Designing a minibinder against Skt5p

The target is Skt5p from Rhizophagus irregularis.

Target sequence: MCNLGNCYRNGISVKKDYNKAFKLFKQSAEGGYSGGIMMLGYCYNNGIGTKIDKQKAFELYQNAANLGDNVAQNNLALMYEKGDGIAKDIDKAIYWYEKSAKQGYELAKNNLSNLQKKINNL

Starting binder: MKKLTKEEFKDKIDEVVNNKDLSYSEKTSKASELVSQLGEDDPDDIIQAIIFARGPLVELQMQ

In silico complex, binder last:
């Protein structure tokens, strides 16, 4: 099987190895690495090498976000904004978007701006 | 908004991964921006791009 970095190609014939990806991210997460914890959460959120489990994804994103992973902070904010697997909480969504945006994550800046526009239009 | 080709995306990810002047957080931010610039619409292609971009960073963190 190819390395994760070598499986992506320009074109159509993408060889999927979600089980290998899941195992890598799980190993990293068990070692306490924030990147692995975030990506394992992404796997549970999207059913990559596992069944979808939004509660587990939330717990993993929260862990990685507390460790400072800016992508996890944005993804956690999205879960709070939408009530995805957890109770909707706009104040917590804003809090975590702001944390991610302060680290320079442009998607979080955009998401925060869009959320604030929605609030102002209500 | 500028779209990257898949070849450009792969090259830019390799540059980010190997850039010794970037912190891990800077690498993750840049990798995520590059995924967004790819402009894929198919959910499976988006997932593959994210795994391609983030897998090497996860491996670096474990070293």
């Amino acid at each position: 099987m190819c390395n994760l970095g070598n499986c992506y190609r320009n074109g159509i014939s993408v060889k999927k190895d979600y089980n290998k990806a899941f195992k890598l991210f799980k190993q990293s997460a068990e070692g306490g690495y924030s990147g692995g914890i975030m990506m394992l959460g992404y796997c549970y959120n999207n059913g990559i090498g596992t069944k979808i489990d939004k509660q587990k994804a939330f717990e993993l994103y929260q862990n990685a976000a507390n460790l400072g992973d800016n992508v996890a902070q944005n993804n956690l904010a999205l879960m709070y904004e939408k009530g995805d697997g957890i109770a909707k909480d706009i104040d917590k969504a804003i809090y975590w978007y702001e944390k991610s945006a302060k680290q320079g994550y442009e998607l979080a800046k955009n998401n925060l701006s869009n959320l604030q526009k929605k609030i102002n239009n209500l | 908004m500028k779209k990257l080709t898949k070849e450009e995306f792969k090259d830019k990810i390799d540059e980010v991964v190997n850039n010794k002047d970037l912190s891990y957080s800077e690498k993750t931010s840049k990798a995520s921006e590059l995924v967004s610039q790819l402009g894929e619409d198919d959910p499976d292609d988006i997932i593959q791009a994210i795994i391609f971009a983030r897998g090497p960073l996860v491996e670096l963190q474990m070293q």

Every structure and every effect on binding described here is a computer prediction, not a measurement.

1. How does E40->W + F52->T alter the way the binder recognises the target? Binder loop residue E40 grazes target Y8, and F52, in helix 3, rests on target G5 and Y8. Result: Predicted recognition worsens, so the starting binder remains the working design. Neither new residue holds a contact, although binder D44 gains a hydrogen bond to target Y18. Losing the aromatic packing may contribute.

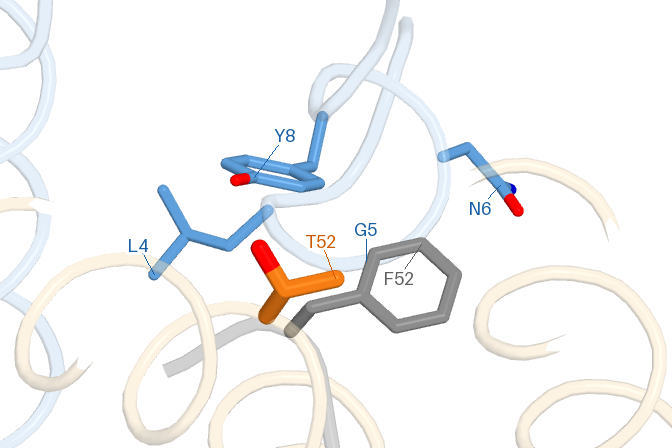
F52->T beside target L4, G5 and Y8, with the old side chain gray, the new one orange and target residues blue. Here and below, any dashes link polar atoms that lie close in one sampled model; the text follows the consensus of the predictions, so the two can differ.

2. Which direction does binding move with I50->T + I51->V? In helix 3, I50 lies against target M39 and Y42, and I51 against target L4, Y18 and A21. Result: Nowhere; predicted binding stays about flat, and the pair is not kept. T50 packs against target Y42 and hydrogen-bonds to it, while the shorter V51 only brushes the target. The new bond may offset the thinner packing.

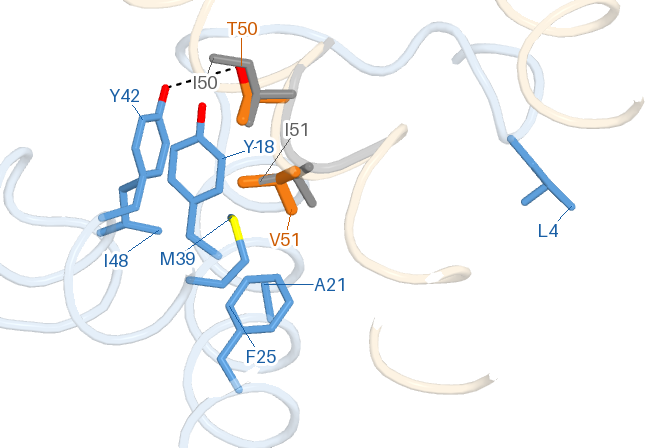
I50->T + I51->V among target Y18, A21, M39 and Y42.

3. Does binding survive R54->I + P56->I intact? In helix 3, R54 leans on target M39 and forms a salt bridge with target D69, while P56 has no lasting contact. Result: No, predicted binding weakens sharply, and the design is dropped. The binder cannot be placed reliably, so its new contacts are unknown. Isoleucine may lack the reach needed at position 54, or replacing proline may reshape the helix.

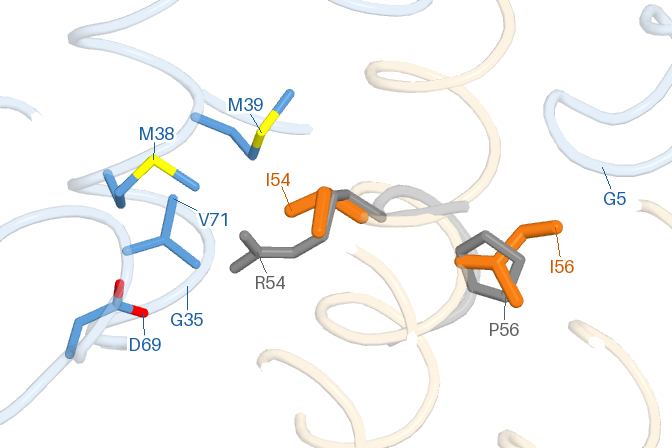
R54->I + P56->I laid onto the working design's pose, near target M38, M39 and D69.

4. How does I51->V + Q61->M alter recognition? I51 contacts target L4, Y18 and A21. Q61, late in helix 3, lies on target Y33 and hydrogen-bonds to target S34 and the G35 backbone. Result: Predicted recognition worsens greatly, and neither replacement is kept. No dependable bound arrangement emerges. Since V51 is tolerated in design 2, suspicion falls on methionine, which cannot reproduce the hydrogen bonds of glutamine's amide.

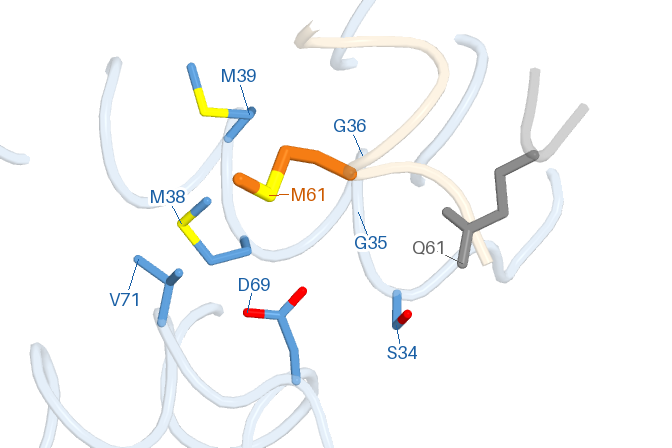
Q61->M laid onto the working design's pose, near target S34, G35 and G36.

5. Which way does binding move with S32->N + R54->Y? S32, in helix 2, touches target Y105, while R54 meets target M39 and pairs with target D69. Result: Upward in the prediction, and this becomes the working design. N32 stays against target Y105, and Y54 lies on target F25, M38 and M39. Binder Y24, I47 and M62 also gain contacts. An aromatic ring on this hydrophobic patch plausibly outweighs the lost salt bridge, though neither replacement is tested alone.

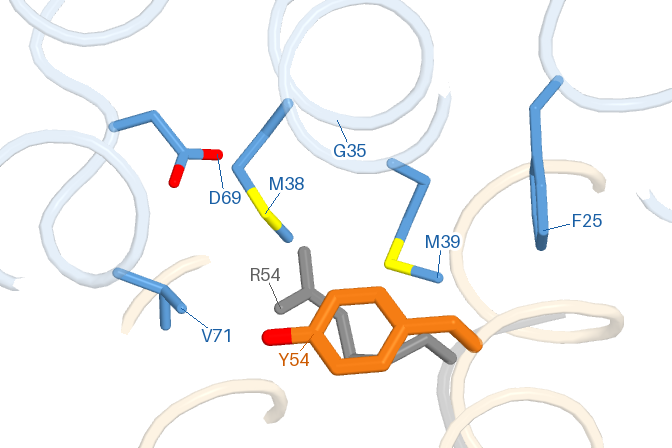
R54->Y with target F25, M38, M39 and D69.

6. Does binding come through I50->L + M62->N intact? I50 sits on target M39 and Y42. M62, at the end of helix 3, rests on target S28 and Y33, with a backbone hydrogen bond to the latter. Result: No, computed binding falls steeply, and the working design stands. The binder docks differently, with L50 on target F25 and M39 and N62 lacking a steady partner. Asparagine may be too short to anchor the helix end, and leucine's shape may favor another seating.

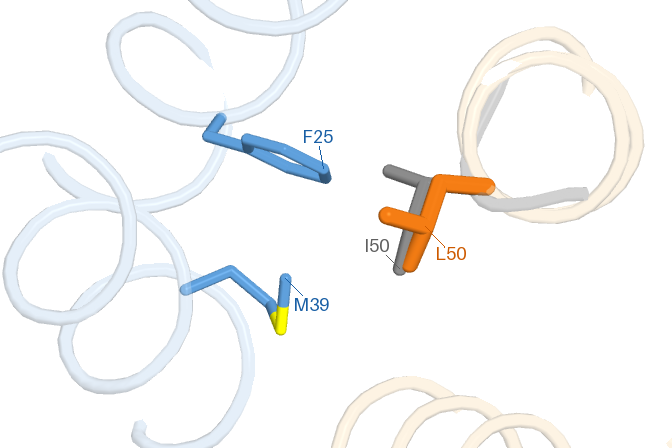
I50->L near target F25 and M39, with the earlier binder laid onto this design's pose.

7. What does A49->S + E59->N do to recognition? Both sit in helix 3, A49 against target Y8 and E59 against target L24. Result: Modelled recognition worsens, and the pair is set aside. S49 loses its hold, N59 only skims target L24, and binder Q48 and I51 part from target Y8 and L4, respectively. Small polar side chains probably cover these nonpolar surfaces less well.

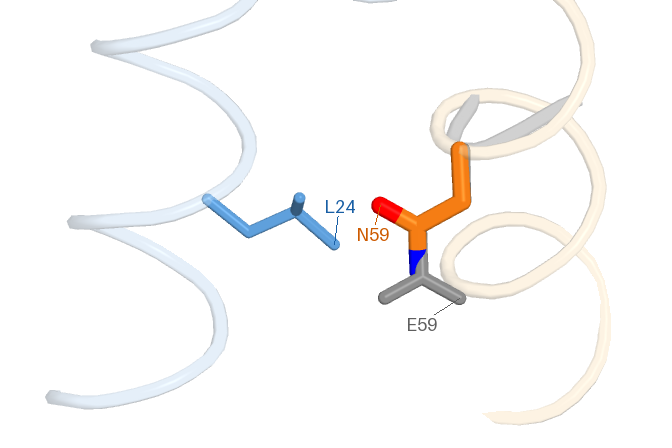
E59->N beside target L24.

8. Which direction does binding take with I51->L + M62->F? I51 nestles among target L4, Y18, A21 and I48, while M62 contacts target S28 and Y33. Result: Downward, by prediction, so the working design is unchanged. L51 trades target L4 for F25, F62 keeps methionine's contacts and adds target Q27, and binder N32 gains a hydrogen bond to target Y105. These contacts do not explain the decline.

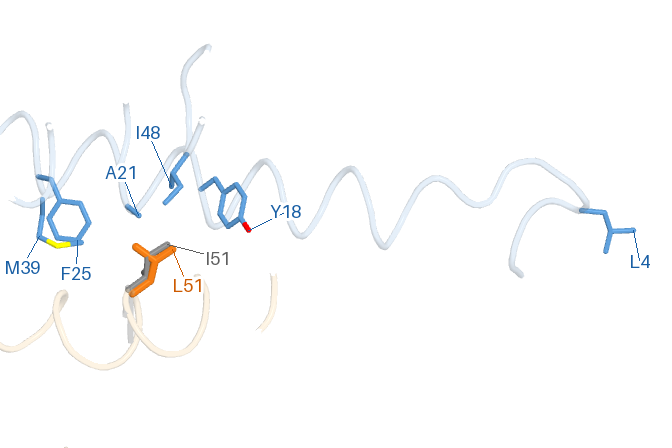
I51->L among target L4, Y18, A21, F25 and I48.

9. Does binding survive I50->M + F52->I intact? I50 presses on target M39 and Y42, and F52 on target G5 and Y8. Result: No, it is predicted to weaken, and the design is dropped. M50 keeps the same partners, but I52 has no stable contact and binder I51 leaves target I48. As in design 1, removing the ring may loosen this side of the helix.

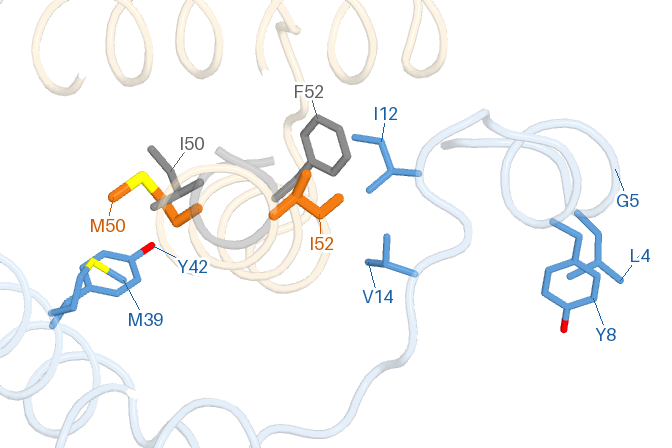
I50->M + F52->I with target G5, Y8, M39 and Y42.

10. How does D44->E + F52->G change recognition? D44, early in helix 3, lightly touches target Y18, and F52 covers target G5 and Y8. Result: Computed recognition worsens, and neither is carried forward. E44 only grazes target V14 and Y18, G52 holds no contact, and binder I47 and Y54 lose target N46 and F25, respectively. Glycine removes the side chain and may also destabilise the helix.

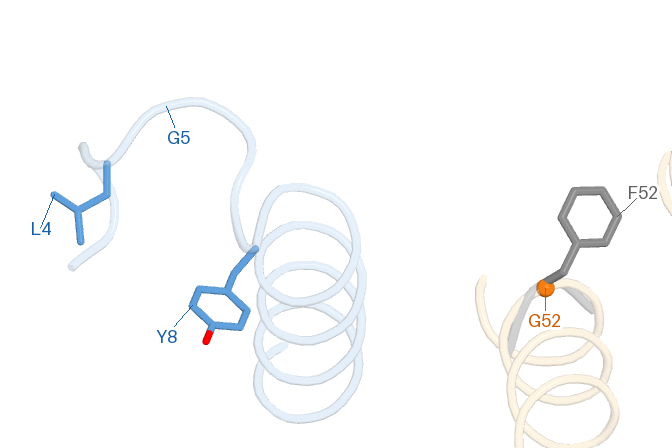
F52->G beside target L4, G5 and Y8.

11. Where does binding go with S25->Y + Q61->W? S25, in helix 2, brushes target N70 and Q103, while Q61 rests on target Y33 and bonds to target S34 and G35. Result: Far downward in the prediction, and the working design stays. Y25 hardly reaches target Q103, W61 lies on target G31 and Y33 without the hydrogen bonds, and the binder shifts. Together with design 4, this suggests that glutamine's amide helps position the helix.

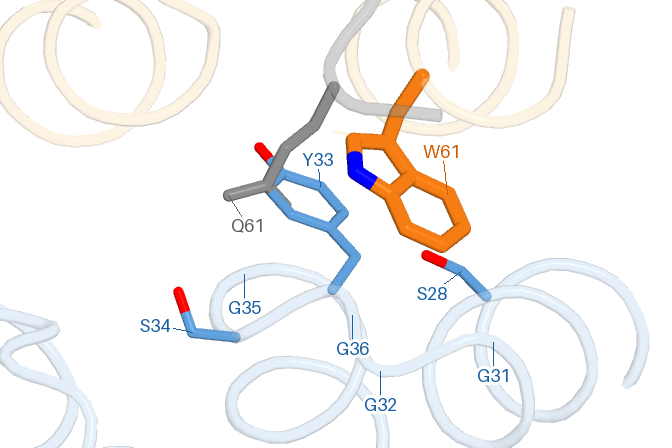
Q61->W with target G31, Y33, S34 and G35.

12. Does binding withstand K6->Y + D45->T? K6, in helix 1, lies against target Y8, which D45 in helix 3 only just reaches. Result: Yes, predicted binding is essentially intact, though the pair is not adopted. Neither new residue keeps a contact, and binder Q48 and I51 lose target Y8 and L4, respectively. These contacts appear to contribute little.

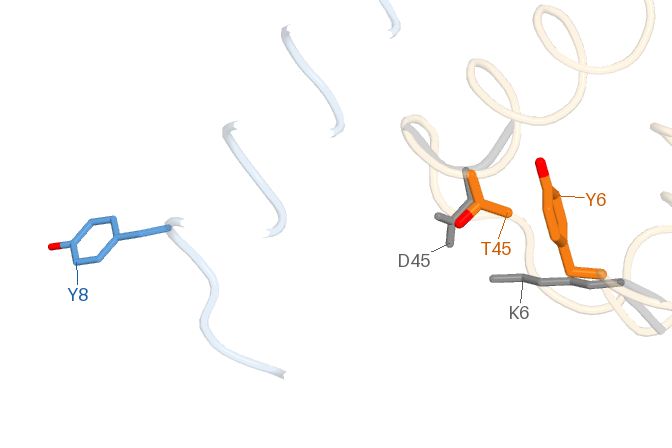
K6->Y + D45->T around target Y8.

13. How does G55->I + M62->Q alter recognition? G55, in helix 3, makes only glancing contact with target L4, L24 and F25, and M62 lies on target S28 and Y33. Result: Predicted recognition improves, giving a new working design. I55 packs against target L24 and F25. Q62 keeps methionine's packing partners and hydrogen-bonds to target S28, although the backbone bond to Y33 goes, as does some packing elsewhere. Filling the hydrophobic gap beside glycine and supplying a long polar side chain could both help.

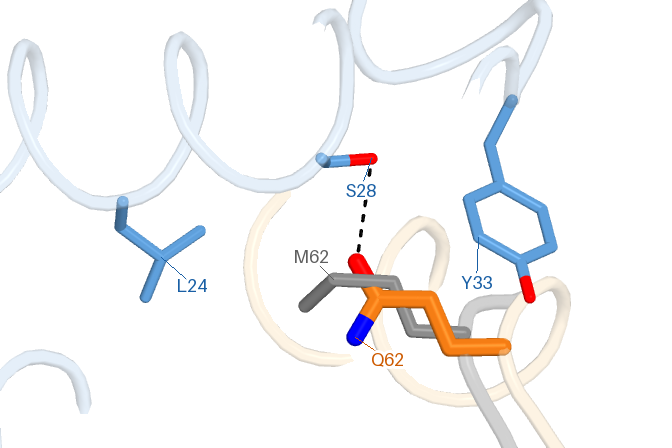
M62->Q with target L24, S28 and Y33.

14. Which direction does binding move with F52->Q + Q62->I? F52 now has no consistent contact, while Q62 bonds to target S28 and leans on it and Y33. Result: Steeply downward, as modelled, and both are discarded. Q52 finds no partner, I62 keeps the packing without the hydrogen bond, and binder I51 loses target A21. The missing bond may matter, but methionine manages without it, so isoleucine's branched shape or an indirect role for F52 may also be involved.

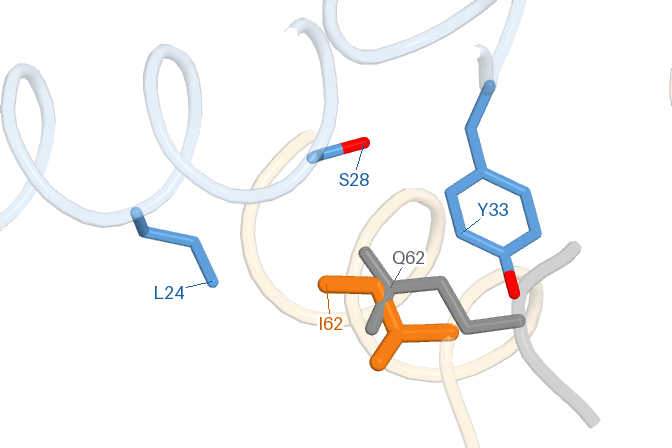
Q62->I with target L24, S28 and Y33.

15. Does binding survive N32->H + I47->H intact? N32 touches target Y105, and I47, in helix 3, sits among target Y18, Y42 and I48. Result: Yes, and it is predicted to improve, making this the working design. H32 spans target V71 and Y105. H47 retains isoleucine's partners, adds target N46 and hydrogen-bonds to target Y42. Polar rings seem to suit these tyrosine-lined sites, though the credit cannot be divided between them.

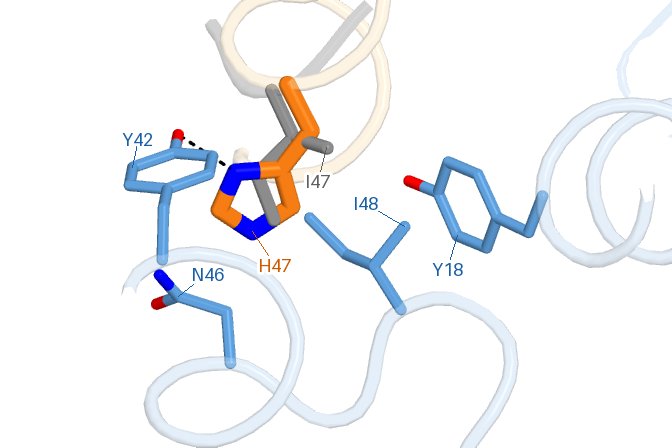
I47->H among target Y18, Y42, N46 and I48.

16. How does F9->W + Q48->V affect recognition? F9, in helix 1, grazes target Y8, and Q48, in helix 3, skims target C7, Y8, V14 and Y18. Result: Recognition is expected to worsen, and the pair is left behind. W9 remains marginal, V48 settles on target Y8 and V14, and binder K10 reaches target R9. The added contacts leave the loss unexplained, although valine's low helix propensity could play a part.

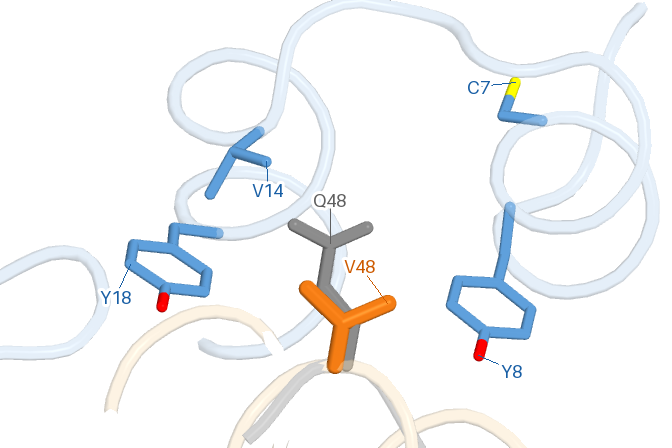
Q48->V with target C7, Y8, V14 and Y18.

17. Which way does binding go with S29->N + F52->H? S29, in helix 2, hydrogen-bonds to target N70, and F52 only brushes target L4. Result: Nowhere; predicted binding is about level, and the working design is retained. N29 keeps that bond, adds others to the target backbone at Q103 and G104, and meets target Y105. H52 has no steady contact. The new bonds may merely replace bonds to water, or the two replacements may cancel.

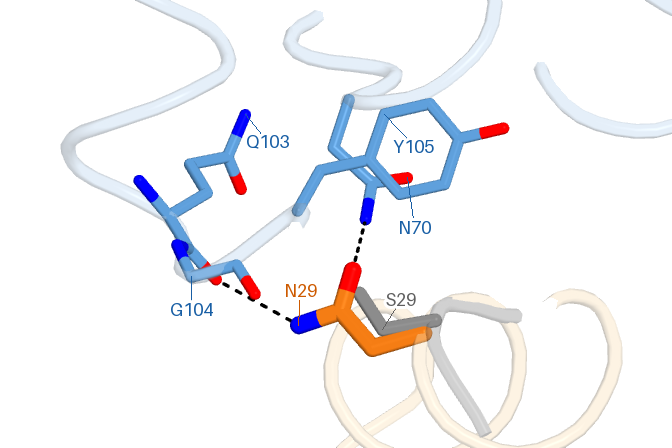
S29->N with target N70, Q103, G104 and Y105.

The best overall is design 15, which is predicted to bind far better than the start. It carries S32->H + I47->H + R54->Y + G55->I + M62->Q.

Final binder: MKKLTKEEFKDKIDEVVNNKDLSYSEKTSKAHELVSQLGEDDPDDIHQAIIFAYIPLVELQQQ

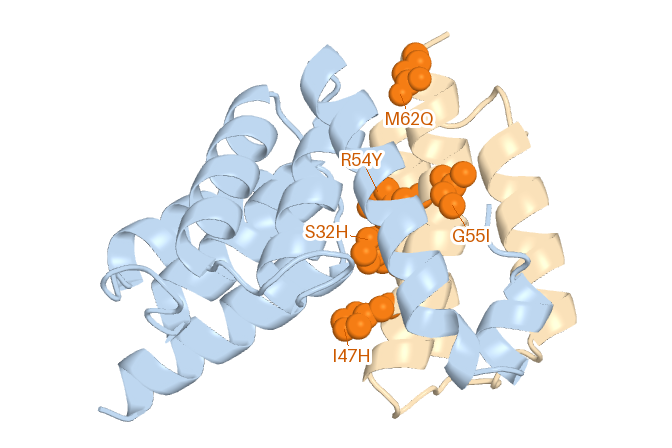
The final complex, with the target pale blue, the binder pale orange and side chains that differ from the start as orange spheres.

What does this target want from a binder? The predictions favor a helix 3 with a hydrophobic middle and hydrogen-bonding ends. In the middle, binder I50, I51, Y54, I55 and V58 cover the target surface around A21, L24, F25, M38 and M39, with an aromatic ring at 54 and aliphatic side chains around it. At one end, binder H47 both packs and bonds at target Y42. At the other, the long amides of binder Q61 and Q62 reach target S34, G35 and S28. Helix 2 adds small polar residues at 25, 28 and 29 for target N70, and a ring at 32 for target V71 and Y105.

The predictions disfavor hydrophobic replacements for binder Q61, as well as asparagine, isoleucine or phenylalanine at 62, and leucine at 50 or 51. Binder F52 is best left aromatic despite its sparse final contacts, since only the design with histidine there holds level. Extra contacts at the rim bring no dependable predicted gain. Because all replacements come in pairs, these preferences for single positions remain inferences.